The target, a winged helix-turn-helix transcriptional regulator from Streptomycetaceae (possibly a single domain): MIEWDETRPKWEQVAEVIRGQIEAGELPSGARVPSVVALTQQYGIAQATAQKVLVNLRLEGLIKTTHGMGSFVI

The starting binder, a 122-residue nanobody, numbered sequentially rather than by antibody convention: EVQLVESGGGVVQPGGSLRLSCAASGFSFSIARLYWYRQAAGIERELIASINRAGDTNYVDSVKGRFTISRDNSENTMYLQMNSLRAEDTGLYYCAAFFKDASAGNRWVDYWGQGTLVTVSS

In silico complex, binder last:
Amino acid sequence: MIEWDETRPKWEQVAEVIRGQIEAGELPSGARVPSVVALTQQYGIAQATAQKVLVNLRLEGLIKTTHGMGSFVI
Amino acid sequence: EVQLVESGGGVVQPGGSLRLSCAASGFSFSIARLYWYRQAAGIERELIASINRAGDTNYVDSVKGRFTISRDNSENTMYLQMNSLRAEDTGLYYCAAFFKDASAGNRWVDYWGQGTLVTVSS
Repeated sequence: MIEWDETRPKWEQVAEVIRGQIEAGELPSGARVPSVVALTQQYGIAQATAQKVLVNLRLEGLIKTTHGMGSFVI
Repeated sequence: EVQLVESGGGVVQPGGSLRLSCAASGFSFSIARLYWYRQAAGIERELIASINRAGDTNYVDSVKGRFTISRDNSENTMYLQMNSLRAEDTGLYYCAAFFKDASAGNRWVDYWGQGTLVTVSS
């Protein structure tokens, strides 16, 4: 369970965790990133919040989405 | 102590330009991913541009072609050149840095500035 900082949006905090996992090699290049459903279950966040996490990780160039296959670390 | 200080915000007419700066202390930009976010009134802040350690940049569609992120590691400063400004660009602009911080137990951490206000109005 993440210790939430109430002064920041939840999507920012989840993105920070996943970014850290990528940088530490816990999610290596080509690894599957948790789906929207997995993120909602793992972090107790709304589906829209989980989508925002993945959208932002894609926009910063850390993950790619393959239609029908999911999101993967670049 | 890690600090990020934004500057360069102000009031500008539509179509105008501004250049924002973010000066860092307590760490070297060379080890960090760097970001510009903005926050319009009543909404959560949003990523608008990023630049990685190798200098690769990414932009959201709403700013592509108008905004340019850059970094000067020798000055420990990041910039956002904003051209062709629109009313919807009004908001508080934050710089952020993400790096492995030895002084924070070698954790990967986001650090944020306090923001600089940009107002686009006629």

The site was largely helical and rich in charge. One stretch of the target presented Glu12, Glu16, Arg19 and Glu23, and another Leu59, Glu60 and the loop residue Leu62. The binder's CDR3 lay along the first, its framework residues Leu47 and Val60 rested on the second, and CDR1 spanned the two. Every structure and binding outcome here came from prediction, not measurement. Each mutant was made from the best design so far, the template, and compared with it.

With Arg53Gly/Asp110Ser in the binder, predicted affinity rose. Arg53 in CDR2 gave up a salt bridge to target Glu23. In CDR3, Asp110 had paired with target Arg19 but lay near the like charge of Glu16; serine kept the backbone hydrogen bond to Glu16 and added another. Relief of repulsion may have outweighed the lost salt bridges, although neither replacement was tested alone. This mutant became the template.

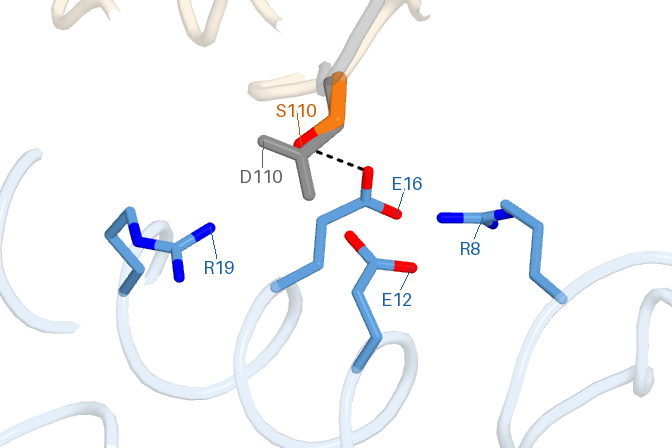
Asp110Ser, with the old side chain gray, the new one orange, and target Arg8, Glu12, Glu16 and Arg19 blue. Here and below, any dashes link polar atoms that lie close in one sampled model; the text counts only contacts that most of the models share.

For the Phe98Leu/Ser110Phe mutant, predicted binding deteriorated sharply. Phe98 in CDR3 had rested against target Glu16 and Arg19, and phenylalanine at 110 removed the serine hydroxyl. No reliable pose emerged, and either replacement could have been responsible.

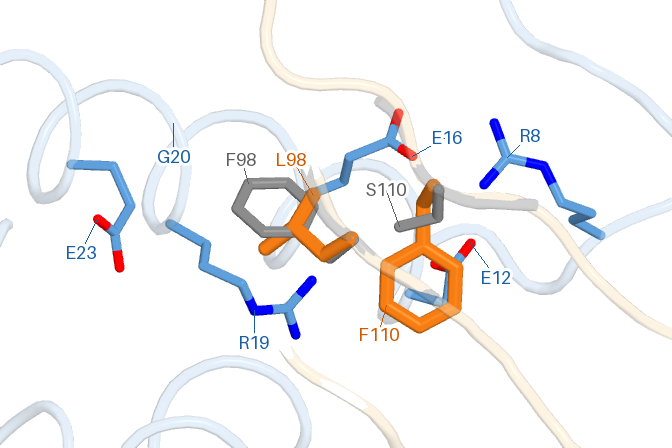
Phe98Leu/Ser110Phe laid onto the template's pose, near target Glu16 and Arg19.

Computationally, the binder carrying Ser50Tyr bound less well than the template. Ser50 in CDR2 had only grazed target Glu60. Tyrosine packed against it and binder Arg33 gained bonds to it, but binder Asn58 lost its packing and its hydrogen bond to the Glu60 backbone. The ring may have displaced better contacts than it made.

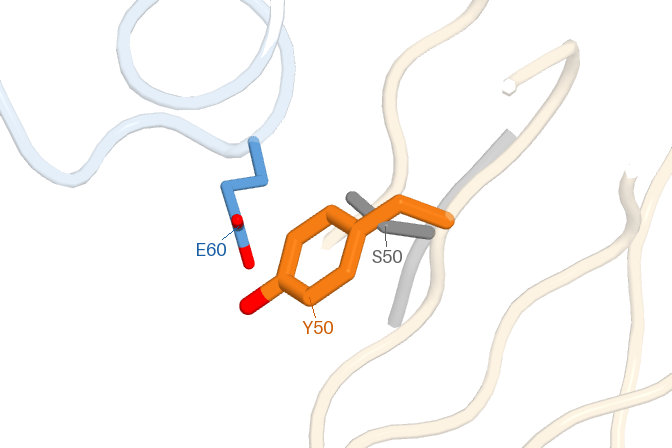
Ser50Tyr beside target Glu60.

When Arg33His was introduced, predicted affinity fell steeply. Arg33 in CDR1 had formed a salt bridge with target Glu23 while lying against Leu62. The mutant could not be placed with confidence; histidine, shorter and mostly neutral, probably lacked the reach and charge for that role.

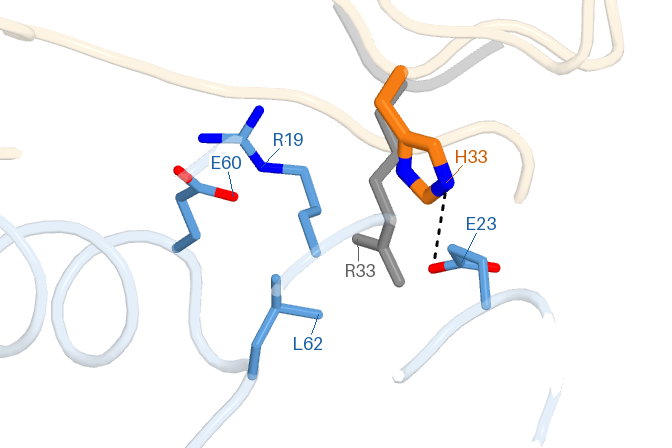
Arg33His with target Arg19, Glu23, Glu60 and Leu62.

For Arg33Phe/Asn58His, modelled binding was far weaker. Phenylalanine could not form the salt bridge to target Glu23, and histidine replaced the CDR2 amide that had bonded to the backbone of target Glu60. With no dependable pose, the two effects could not be separated.

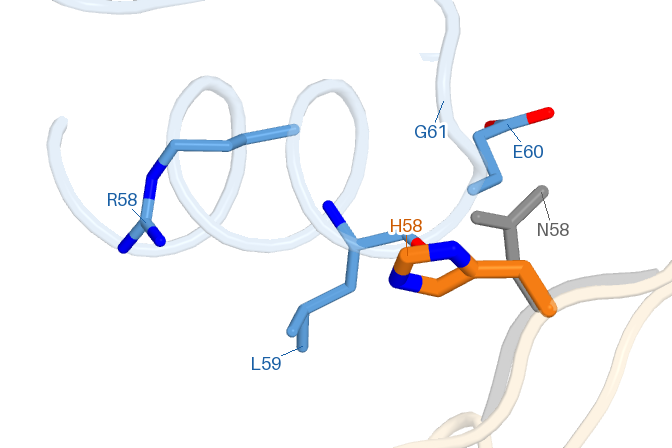
Asn58His laid onto the template's pose, near target Leu59, Glu60 and Gly61.

The binder carrying Val109Arg was computed to bind about as well as the template. Both side chains at this CDR3 position merely brushed target Glu16, so the added charge apparently found no steady partner. Binder Asn58 lost its hydrogen bond to target Glu60 at little evident cost. The replacement was not kept.

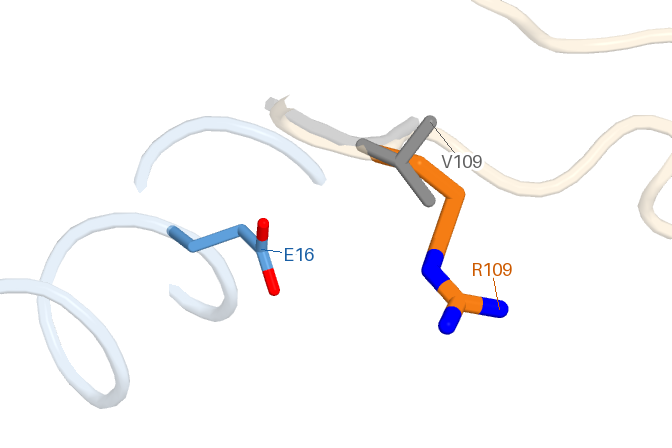
Val109Arg beside target Glu16.

Putting Tyr35Asn/Phe98Glu into the binder greatly lowered predicted affinity. Tyr35 in CDR1 had packed against and hydrogen-bonded to both target Arg19 and Glu60. The mutant, whose pose was uncertain, lost two aromatic rings, and its new carboxylate may have been repelled by target Glu16 and Glu23.

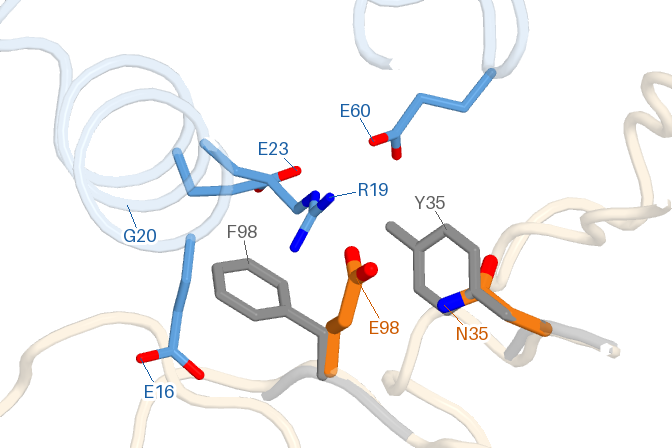
Tyr35Asn/Phe98Glu laid onto the template's pose, with target Glu16, Arg19, Glu23 and Glu60.

For Tyr35Ser/Trp108Lys, expected binding deteriorated severely. Trp108 in CDR3 had covered target Gly20 and Glu23, where glycine's lack of a side chain leaves room for a flat ring. No convincing complex formed, perhaps because neither serine nor lysine could supply the lost aromatic surface.

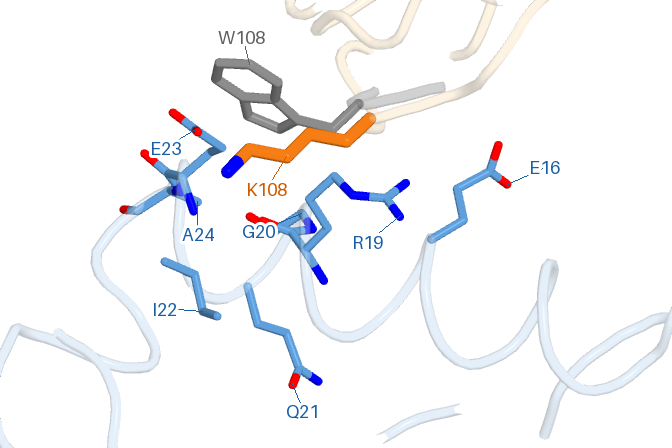
Trp108Lys laid onto the template's pose, near target Arg19, Gly20 and Glu23.

Computationally, the Tyr35Met/Ser110Lys mutant compared very unfavorably with the template. Methionine lacked the hydroxyl with which Tyr35 had engaged target Arg19 and Glu60. Lysine, though complementary to target Glu16, would also have approached the positive Arg19. Without a trustworthy pose, both explanations remained conjecture.

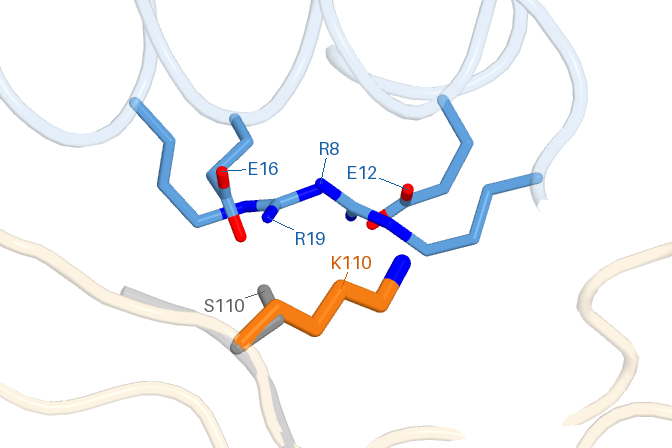
Ser110Lys laid onto the template's pose, with target Arg8, Glu12, Glu16 and Arg19.

With Ser110His in the binder, predicted affinity fell. Histidine kept the hydrogen bonds to target Glu16, added one to Arg19 and packed against both. Elsewhere, binder Arg45 gained a salt bridge to target Glu12, while binder Trp112 lost contact with target Arg8. These contacts did not readily explain the decline, although the position may suit a smaller residue.

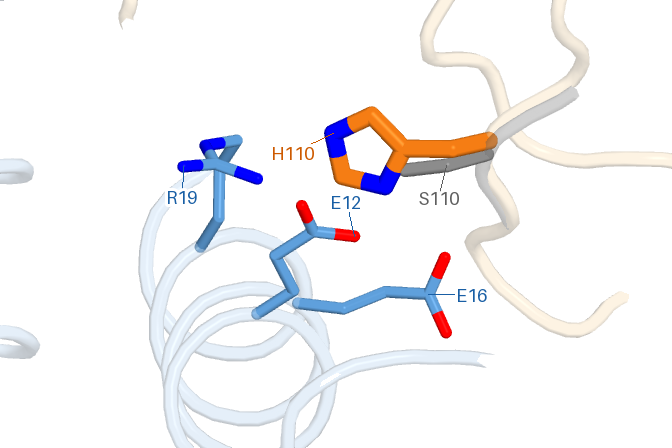
Ser110His with target Glu12, Glu16 and Arg19.

For Arg33Asn/Asn58Asp, modelled binding weakened greatly. The binder lost its positive partner for target Glu23 and gained a negative charge at a position that had touched target Glu60. Both changes plausibly disfavored this acidic surface, and no firm pose was found.

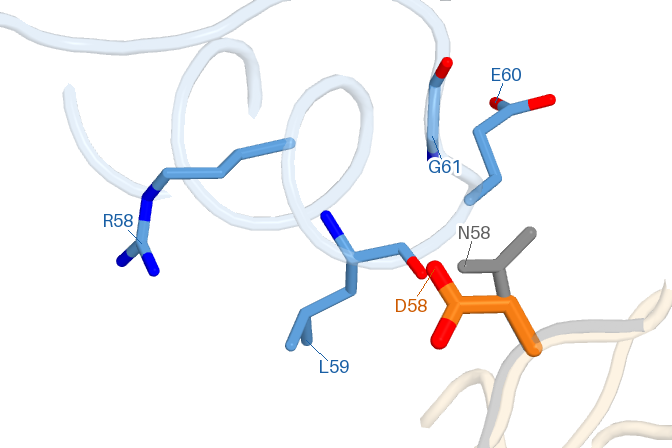
Asn58Asp laid onto the template's pose, near target Leu59, Glu60 and Gly61.

The binder carrying Ser50Arg/Val109Asn was computed to bind far less well than the template. The original residues had made only glancing contact with target Glu60 and Glu16, respectively, yet the mutant had no well-defined pose. Crowding at position 50 would fit the tyrosine result, but a contribution from Asn109 could not be excluded.

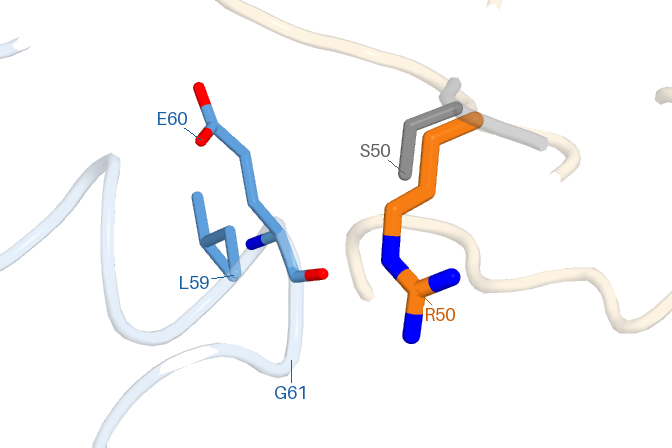
Ser50Arg with target Leu59, Glu60 and Gly61.

When Ala104Leu/Ser110Lys was introduced, predicted affinity dropped sharply. Ala104 in CDR3 had made no lasting contact, whereas Ser110 had bonded to target Glu16. Lysine was therefore the likelier cause, though it was not tested alone and the mutant's placement was unreliable.

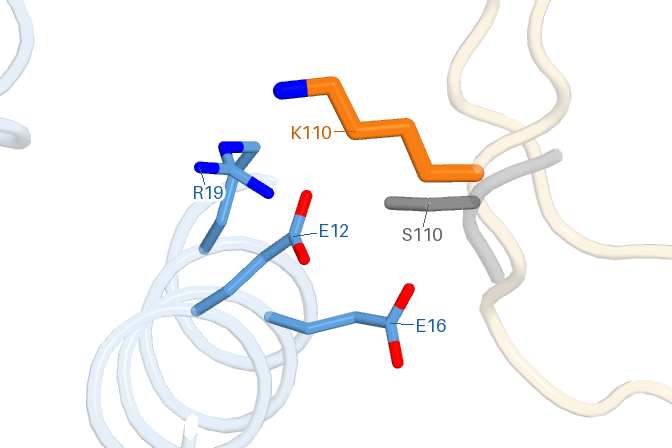
Ser110Lys with target Glu12, Glu16 and Arg19.

For Phe98Gln, predicted binding deteriorated drastically. Removing the ring that had lain against target Glu16 and Arg19 was enough to leave the pose unresolved. A neutral amide presumably gave up that packing without offering a strong interaction in return.

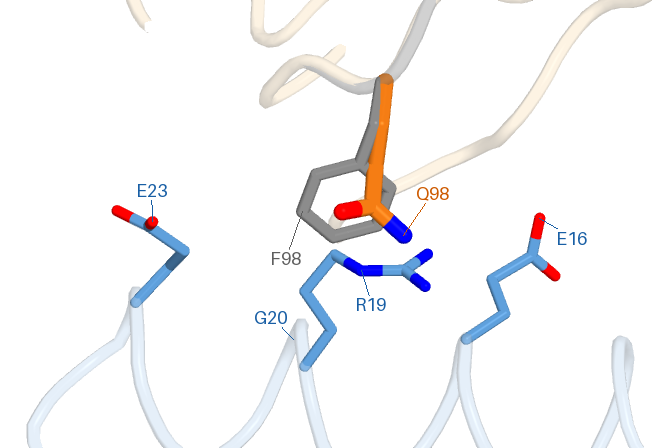
Phe98Gln laid onto the template's pose, with target Glu16, Arg19, Gly20 and Glu23.

Computationally, the Tyr35Val/Phe98Trp mutant bound much more weakly than the template. Valine was probably too short to span target Arg19 and Glu60, and tryptophan may have been too broad for the space beside target Glu16 and Arg19. No credible pose was available to distinguish these possibilities.

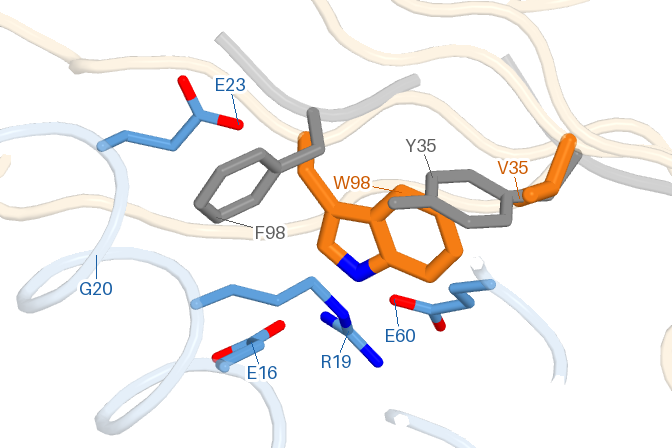
Tyr35Val/Phe98Trp with target Glu16, Arg19, Glu23 and Glu60.

With Phe98Arg in the binder, predicted affinity rose greatly. Arginine kept the packing against target Arg19, despite their like charges, and formed a salt bridge with target Glu23. The pose shifted: binder Leu47 settled against target Leu59 and Glu60, and binder Ser50 hydrogen-bonded to the Leu59 backbone, while binder Tyr35 lost its contacts with Arg19 and its hydrogen bond to Glu60. Unlike glutamine, arginine offered both a long packing surface and a complementary charge, which probably accounted for the gain. The replacement was kept.

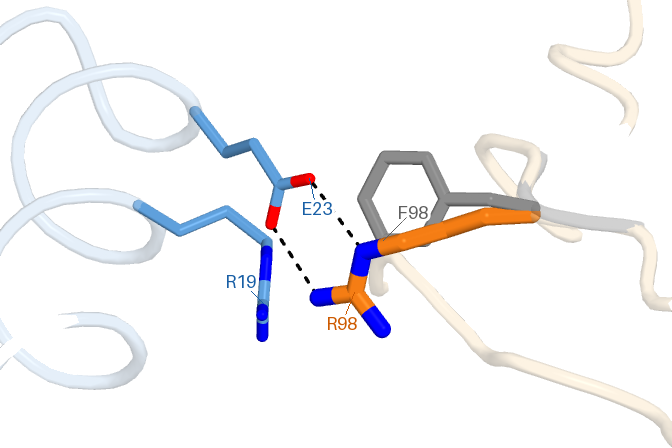
Phe98Arg with target Arg19 and Glu23, the previous binder laid onto the new pose.

The best design, predicted to bind far better than the start and through a confidently modelled interface, carried Arg53Gly/Phe98Arg/Asp110Ser: EVQLVESGGGVVQPGGSLRLSCAASGFSFSIARLYWYRQAAGIERELIASINGAGDTNYVDSVKGRFTISRDNSENTMYLQMNSLRAEDTGLYYCAARFKDASAGNRWVSYWGQGTLVTVSS

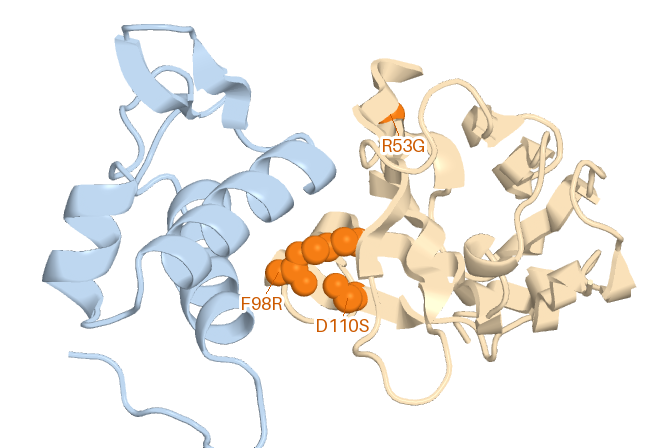
The final complex, with the target pale blue, the binder pale orange and the side chains changed from the start as orange spheres.

The predictions favored a binder organized around target Glu23, with long, positive side chains at binder positions 33 and 98 pairing with it and Trp108 packed alongside. A second patch, target Leu59 and Glu60, was covered by binder Tyr35, Leu47, Ser50, Asn58 and Val60, while binder Glu44 engaged target Trp11 and Lys52. Small, neutral serine was preferred at binder positions 50 and 110. Tyr35, Asn58 and Trp108 appeared worth keeping, although each was replaced only in double mutants. The predictions disfavored removing Arg33, placing a neutral amide at 98, and adding bulk at 50 or 110, even where the larger side chain made new contacts.